Researcher: The target is a thioredoxin family protein from Gammaproteobacteria: MLKIESAQALSDARNGASLILFGGEQCGVCHALKPKLQDMLSTEFPLVSGYYIDCHGRAAGTCAQERVFSLPVVQIWLEGKLFAEFSRVFSLGQVQAAIAHPYRLLFE

The starting antibody Fv, numbered sequentially along its heavy (H:) and light (L:) chains, is: VH: QVQLQESGPGLVKPSETLSLTCTVSGYSIRRKDLWGWIRQPPGKGLEWIGSILANRLTSYNPSLKTRVTISVDTSKNQFSLKLSSVTAADTAVYYCARLLLPRPRRRRPPDDAIDIWGQGTMVTVSS VL: QSALTQPPSASGSPGQSVTISCTGTSSDIIGYNYVSWYQQHPGKAPKLMIYENSKRPSGVPDRFSGSKSGNTASLTVSGLQAEDEADYYCSSFWPHLRVVFGGGTKLTVL

The predicted pose of the binder on its target:
């Protein structure tokens, strides 16, 4: 996943087909989730770009502006629109299921 | 069988717009194909300029993005490149191509799991 | 900013093996994306030699092999022959379908 470090980089990421993980260095669940999401994207959804934001690092202000108050948060953006959002408690399978159908319609 | 052929002026004056067309024969431009333009300055490496999915989703090299437009004309089975405000640095061989899309790793590759390139056309920017 | 880095040159004698590396300047590019390798002889269009990290198109000799470990992809040419003297480019995707080429490696057969 490509690291987002500014509000402009976040805006740019949202202009394409993207999965955005809001995480943090001190979030153990986020560290476990990041590689699993990256593997899912590379194996099943290669046209969806993966991004992560470290809300405990340089991007803390950006996360605050987006009102991300708990971690992890996963957003799915398609065609410049927020398609799905997952926060706090969710499974990799739920994220996969949300992407599968619209991905097929857009890219297959 | 499938062939791509670049066409357009070989000489362009500085500050003008470079305009190239790629004609696709033996294959109809389809919604899910990735069509790209790549250039190579003399003695230098390959540089991707941009690509378009036939559903009009464009992607451009950030270093060229403000000067580049790629479009598709499905009625003529062609896609095109416009590069504005050219300088001598834009002198290169220009290739059009059908590029491989990234595919789910669990799916079998299609029988045409290769890209297809045009022969290339030299464009010189000179006053 | 992020690019694919290749050595500018490589060389080997006939019959030897040569490996050309391709390393992403962003740690996540090569590790999670497919890598392709292209061969280009002077005056000709690039020819696809390896796709999806290690697969060969029909007609490409099996002495050409690709591999990937971490953020580094490798093209190995075994049993070097004179016709293998060419420029070699790696390629992968940057986010949002941006295509990235390495700077190229000139392979000389001594």

Modeller: All structures and outcomes here are computed, not measured.

Researcher: The first candidate has alanine in place of H:Leu101, which rests against target Leu47, and tryptophan in place of H:Arg103, which grazes Pro46. How would it fare against the starting design?

Modeller: Likely far worse, with no reliable pose predicted. Alanine may leave a gap beside Leu47, or tryptophan may crowd the loop.

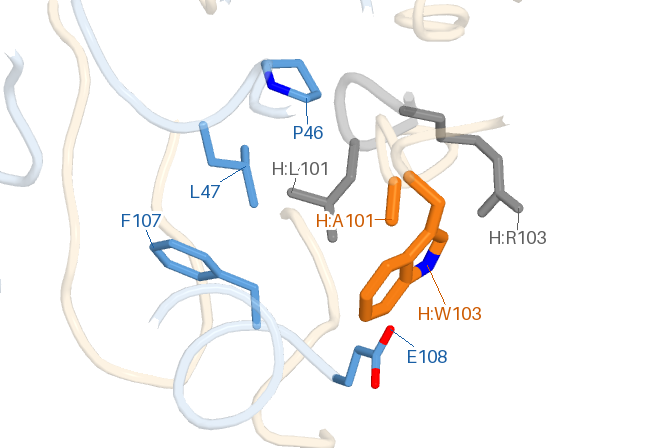
Alanine at H:101 and tryptophan at H:103 near Pro46 and Leu47, with old side chains gray, new ones orange and target residues blue. Throughout, dashed lines are the polar contacts of just the one model drawn; the text goes by what most predictions agree on, which may be fewer bonds.

Researcher: L:His96 contacts Ala13, Gly16 and Tyr51 and hydrogen-bonds to Ser18, Ser49 and Tyr51. L:Leu97 touches Leu47. Does asparagine at L:96 with phenylalanine at L:97 weaken binding?

Modeller: Yes, in the prediction. Phenylalanine reaches Ala17, Leu47 and Phe107. Asparagine keeps the Ser49 and Tyr51 bonds and adds one to Ala13's backbone, but loses the Ser18 bond and the ring's packing, which may outweigh the gains in this setting.

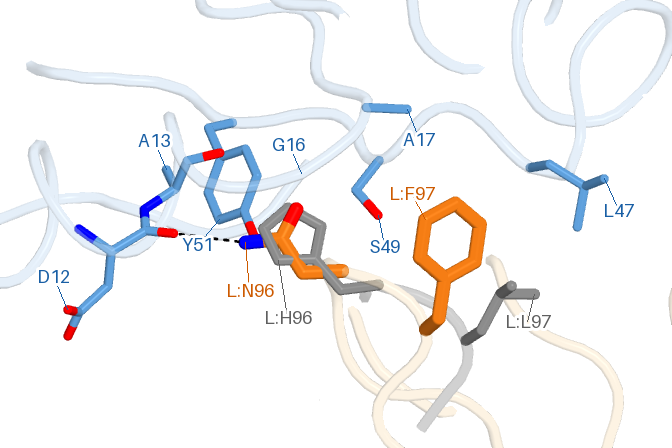
Asparagine at L:96 and phenylalanine at L:97 near Ala13, Leu47 and Tyr51.

Researcher: Can I safely order asparagine in place of L:Pro95, which touches Leu2, with serine for H:Asn55 and aspartate for L:Asn53, both lacking steady contacts?

Modeller: No, predicted binding drops sharply, and the placement becomes uncertain. Proline restrains the backbone, so its loss may loosen the loop carrying L:His96.

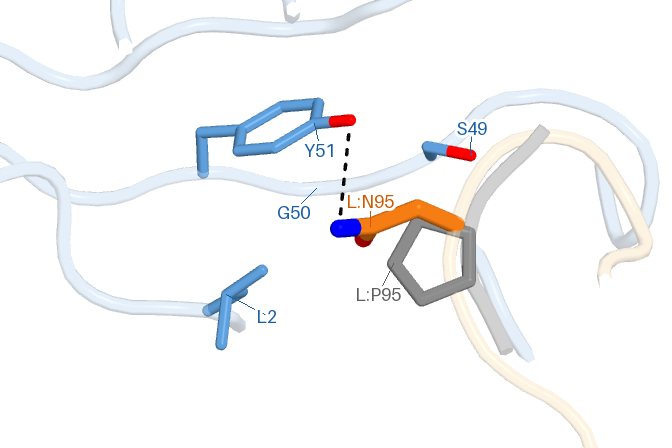
Asparagine at L:95 near Leu2 and Tyr51.

Researcher: Suppose that asparagine at L:95 comes with tyrosine for L:His96 and leucine for H:Arg105, which lies against Thr43 and bonds to it backbone to backbone. How would that compare?

Modeller: Likely much worse, with no dependable pose. Tyrosine may be too long for histidine's hydrogen-bonding site, though the proline is gone again too.

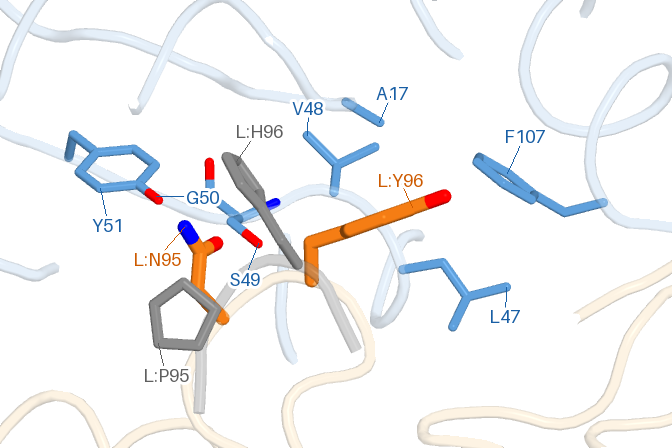
Tyrosine at L:96 and asparagine at L:95 near Ser49 and Tyr51, laid onto the earlier pose.

Researcher: H:Leu57 brushes Phe107, and L:Asp28 touches Met1 and bonds to its backbone. Do valine at H:57, asparagine at L:28 and isoleucine for L:Pro95 weaken binding?

Modeller: Yes, severely in the model, which finds no convincing placement. Isoleucine is hydrophobic enough for Leu2, but probably cannot shape the loop as proline does.

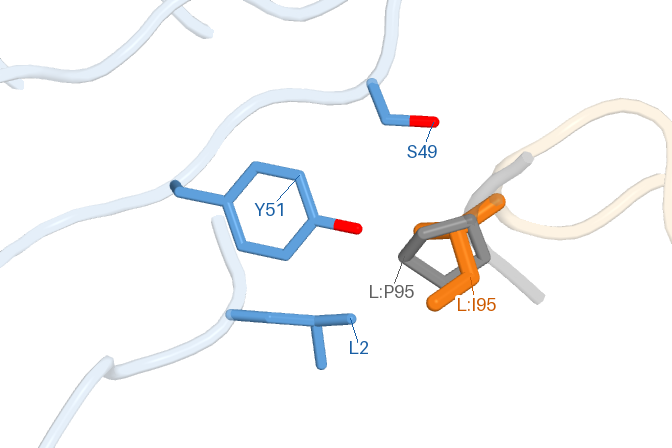
Isoleucine at L:95 near Leu2 and Tyr51.

Researcher: Can I order leucines in place of L:Asp28 and L:Ser26, which skims Leu2, without losing binding?

Modeller: No, expect a large loss and no settled pose. Leucine's side chain cannot hydrogen-bond to Met1, which may contribute.

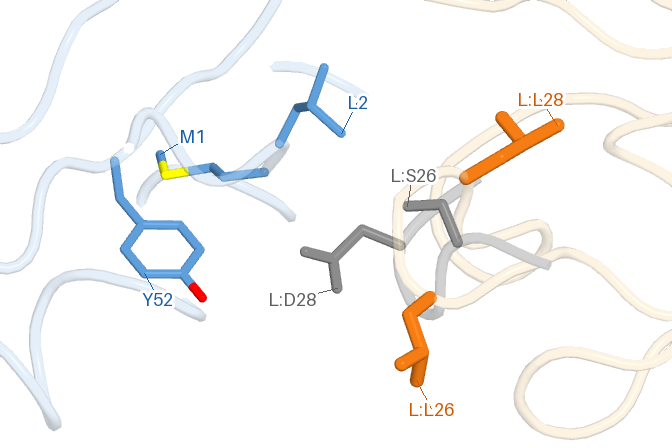
Leucines at L:26 and L:28 near Met1 and Leu2, laid onto the earlier pose.

Researcher: H:Leu53 leans on Phe107, and L:Tyr32 on Gln38. How would valine at H:53, aspartate at L:32 and phenylalanine for H:Leu57 fare?

Modeller: Likely far worse, with the docking unresolved. Valine and aspartate both shorten contacting side chains, which could mask anything phenylalanine offers.

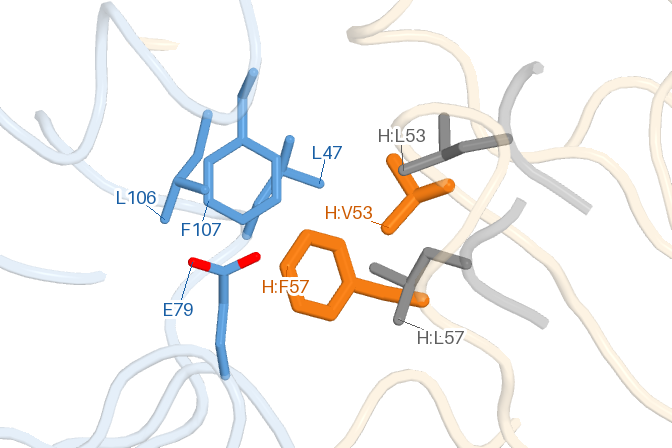
Valine at H:53 and phenylalanine at H:57 near Leu47 and Phe107.

Researcher: Next come lysine for H:Asn55, threonine for L:Pro95, proline for L:Leu97 and leucine for H:Arg106, which grazes Thr43. Do they weaken binding?

Modeller: Yes, the predicted loss is large and no pose is trustworthy. Shifting the proline two places could reshape the light-chain loop.

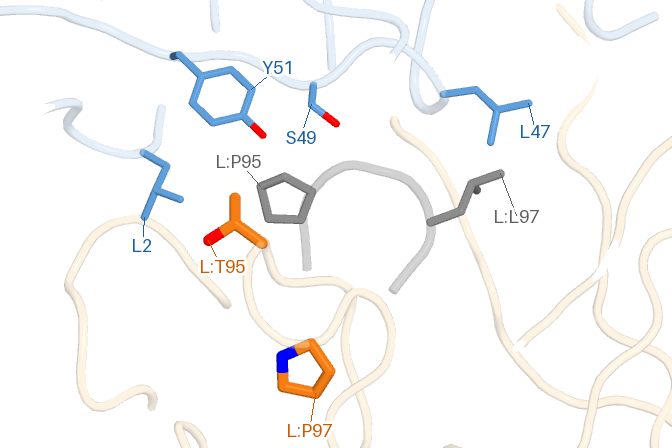
Threonine at L:95 and proline at L:97 near Leu2 and Leu47, laid onto the earlier pose.

Researcher: H:Arg31 bonds to Leu105's backbone, H:Pro102 sits against Pro46 and Leu47, and H:Arg107 forms a salt bridge with Glu108. Can I safely order valine, arginine and methionine there, respectively, plus glycine for L:Ser26?

Modeller: No, binding likely falls steeply, and no clear pose emerges. Methionine cannot form the salt bridge, and arginine seems ill suited to that nonpolar patch.

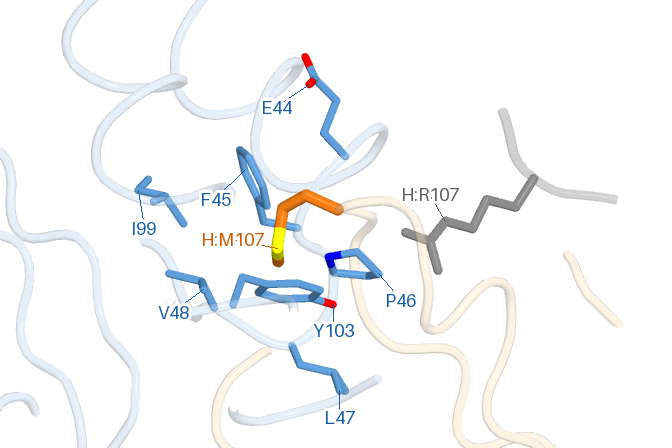
Methionine at H:107 near Glu44, Pro46 and Tyr103, laid onto the earlier pose.

Researcher: What if the binder carried arginine for H:Leu57, tyrosine for H:Arg106, phenylalanine for L:Asp28 and glutamine for L:Trp94, which has no steady contact?

Modeller: It would likely fare much worse, lacking a credible pose. Aspartate's bond to Met1 is removed again, but the cause cannot be isolated.

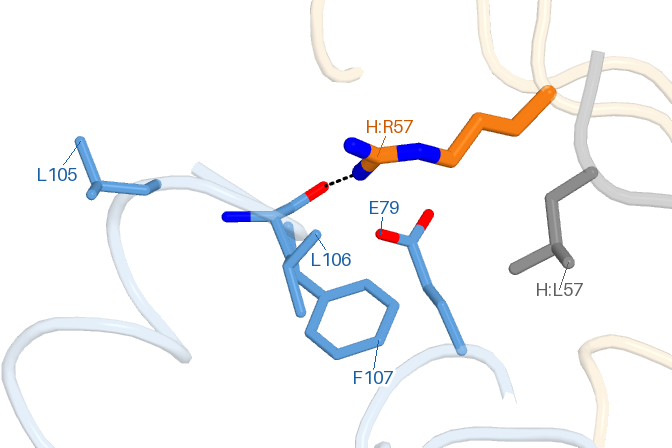
Arginine at H:57 near Glu79 and Phe107.

Researcher: Take phenylalanines in place of H:Leu53 and H:Leu57, both by Phe107, valine for H:Leu101 by Leu47, and asparagine for L:His96. Do they weaken binding?

Modeller: No, they are predicted to strengthen it, and this becomes the running best. Both rings meet Phe107, and H:Phe57 also reaches Glu79. Valine still touches Leu47, while asparagine bonds to Tyr51 and the backbones of Asp12 and Ser49. Aromatic packing plausibly helps, though no substitution earns the credit alone.

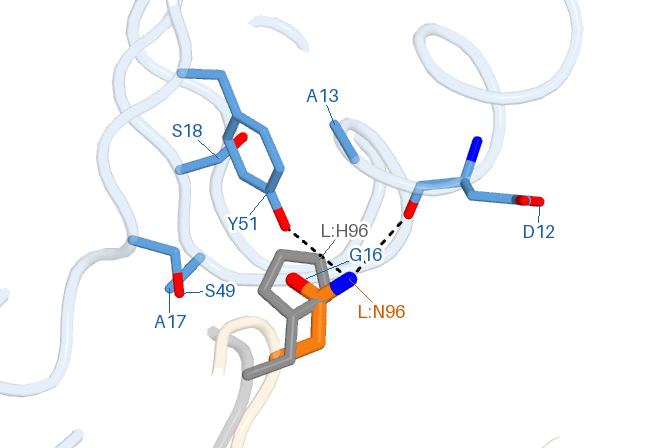
Asparagine at L:96 near Asp12, Ser49 and Tyr51.

Researcher: Here H:Arg56 forms a salt bridge with Glu79, and L:Pro95 touches Leu2 and Tyr51. Can I safely order asparagine at H:56, phenylalanine at L:95 and tryptophan for L:Asn96?

Modeller: No, modelled binding drops heavily, with no reliable placement. The charge pair is removed, and two bulky rings may overfill the site by Tyr51.

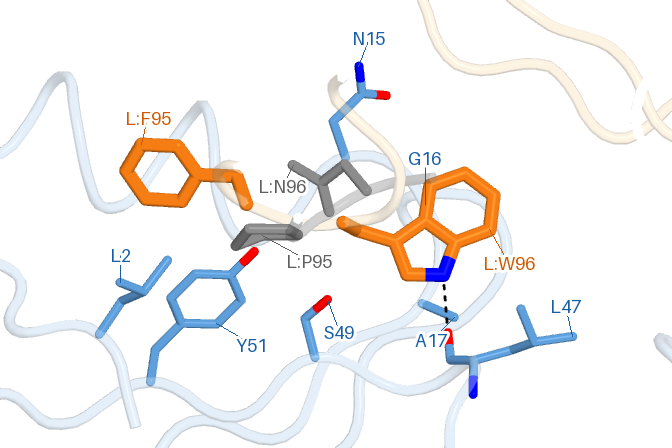
Phenylalanine at L:95 and tryptophan at L:96 near Leu2, Ser49 and Tyr51.

Researcher: How would tyrosine for H:Phe53, beside Phe107, fare together with arginine for H:Pro102, leucine for L:Pro95 and phenylalanine for L:Asn96?

Modeller: Likely far below the running best, with the pose in doubt. Two contacting prolines go, and phenylalanine cannot supply asparagine's side-chain hydrogen bonds. Any of these might be responsible.

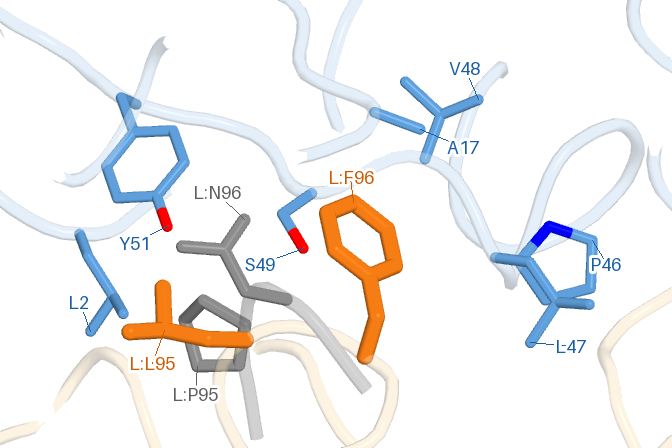
Leucine at L:95 and phenylalanine at L:96 near Leu2 and Tyr51, laid onto the earlier pose.

Researcher: H:Arg30, H:Pro110 and L:Asn33 make no steady target contact. Do serines at the first two and glycine at the third weaken binding?

Modeller: No, predicted binding improves, and all three carry forward. None gains a steady contact, but L:Tyr34 now meets Pro46 and L:Asn96 bonds to Ser18 and Ala17's backbone, while L:Pro95 leaves Leu2. The loops may settle differently, so the benefit looks indirect.

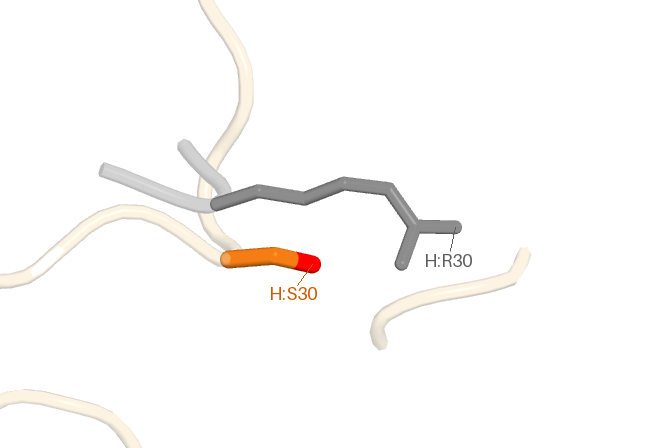
Serine at H:30, with no target residue close enough to draw.

Researcher: L:Leu97 now only grazes Leu47, and L:Asn53 still lacks a steady contact. Can I safely order phenylalanine at L:97 and aspartate at L:53?

Modeller: Yes, binding is expected to improve, making this the running best. Phenylalanine nestles against Leu47 and Phe107, while aspartate stays off the target. H:Phe57 adds Gly16 and Ala17, and H:Arg56 adds Leu106. A better-filled hydrophobic patch is the likely reason. Asparagine at L:96 with this phenylalanine fared worse in the starting design, so the surrounding residues seem to matter.

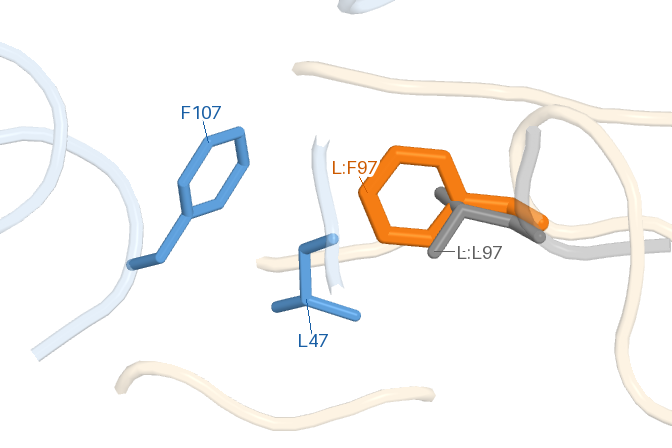
Phenylalanine at L:97 near Leu47 and Phe107.

Researcher: H:Phe53 contacts Leu47 and Phe107, and H:Arg103 brushes Pro46 and Phe107. H:Arg106 bonds to Glu44's backbone and pairs with Glu108, though it lies near the like-charged target Arg104. How would tyrosine, glutamine and serine there, respectively, fare with aspartate for the non-contacting L:Ile29?

Modeller: Likely worse. Tyrosine keeps Phe107 and bonds to its backbone but loses Leu47. Glutamine only skims Pro46, and aspartate makes no steady contact. Serine escapes the repulsion but gives up both polar links. The new contacts of H:Arg56 and H:Phe57 also vanish, and these losses probably outweigh small light-chain gains at Leu2 and Ser49.

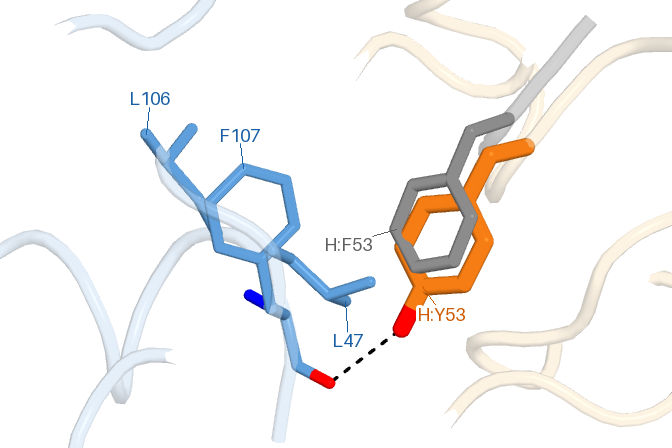
Tyrosine at H:53 near Leu47, Leu106 and Phe107.

Researcher: Which design is best overall?

Modeller: The one that added L:Asp53 and L:Phe97, which has a confidently modelled interface and is predicted to bind far better than the start: VH: QVQLQESGPGLVKPSETLSLTCTVSGYSISRKDLWGWIRQPPGKGLEWIGSIFANRFTSYNPSLKTRVTISVDTSKNQFSLKLSSVTAADTAVYYCARLLVPRPRRRRPSDDAIDIWGQGTMVTVSS VL: QSALTQPPSASGSPGQSVTISCTGTSSDIIGYGYVSWYQQHPGKAPKLMIYEDSKRPSGVPDRFSGSKSGNTASLTVSGLQAEDEADYYCSSFWPNFRVVFGGGTKLTVL

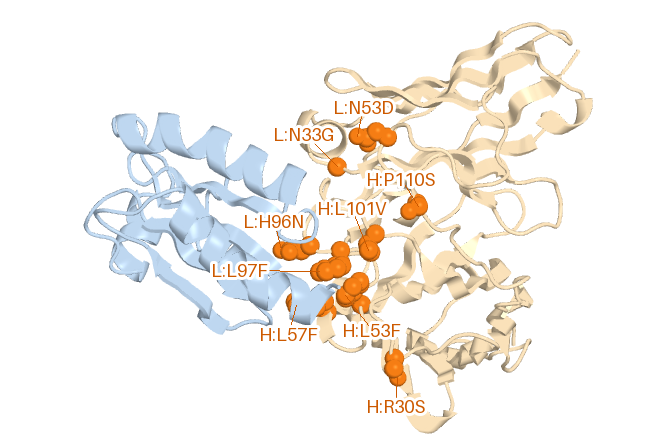
The final complex, target pale blue and binder pale orange, with side chains that differ from the start as orange spheres.

Researcher: What does this target want from a binder?

Modeller: The predictions favor hydrophobic cover over Pro46, Leu47 and Phe107, from phenylalanines at H:53, H:57 and L:97, valine at H:101, prolines at H:102 and H:104, and L:Tyr34. Around that patch, they favor positive partners for the acids: H:Arg56 for Glu79, and H:Arg106 and H:Arg107 for Glu108. A compact polar L:Asn96 suits Ser18, Ser49 and Tyr51, while H:Lys32, H:Arg105 and L:Tyr32 hydrogen-bond to the target's backbone.

They disfavor replacing L:Pro95, L:Asp28 or H:Pro102, putting large aromatics at L:96, and tyrosine at H:53. Each of those came with other substitutions, so the warnings remain inferences.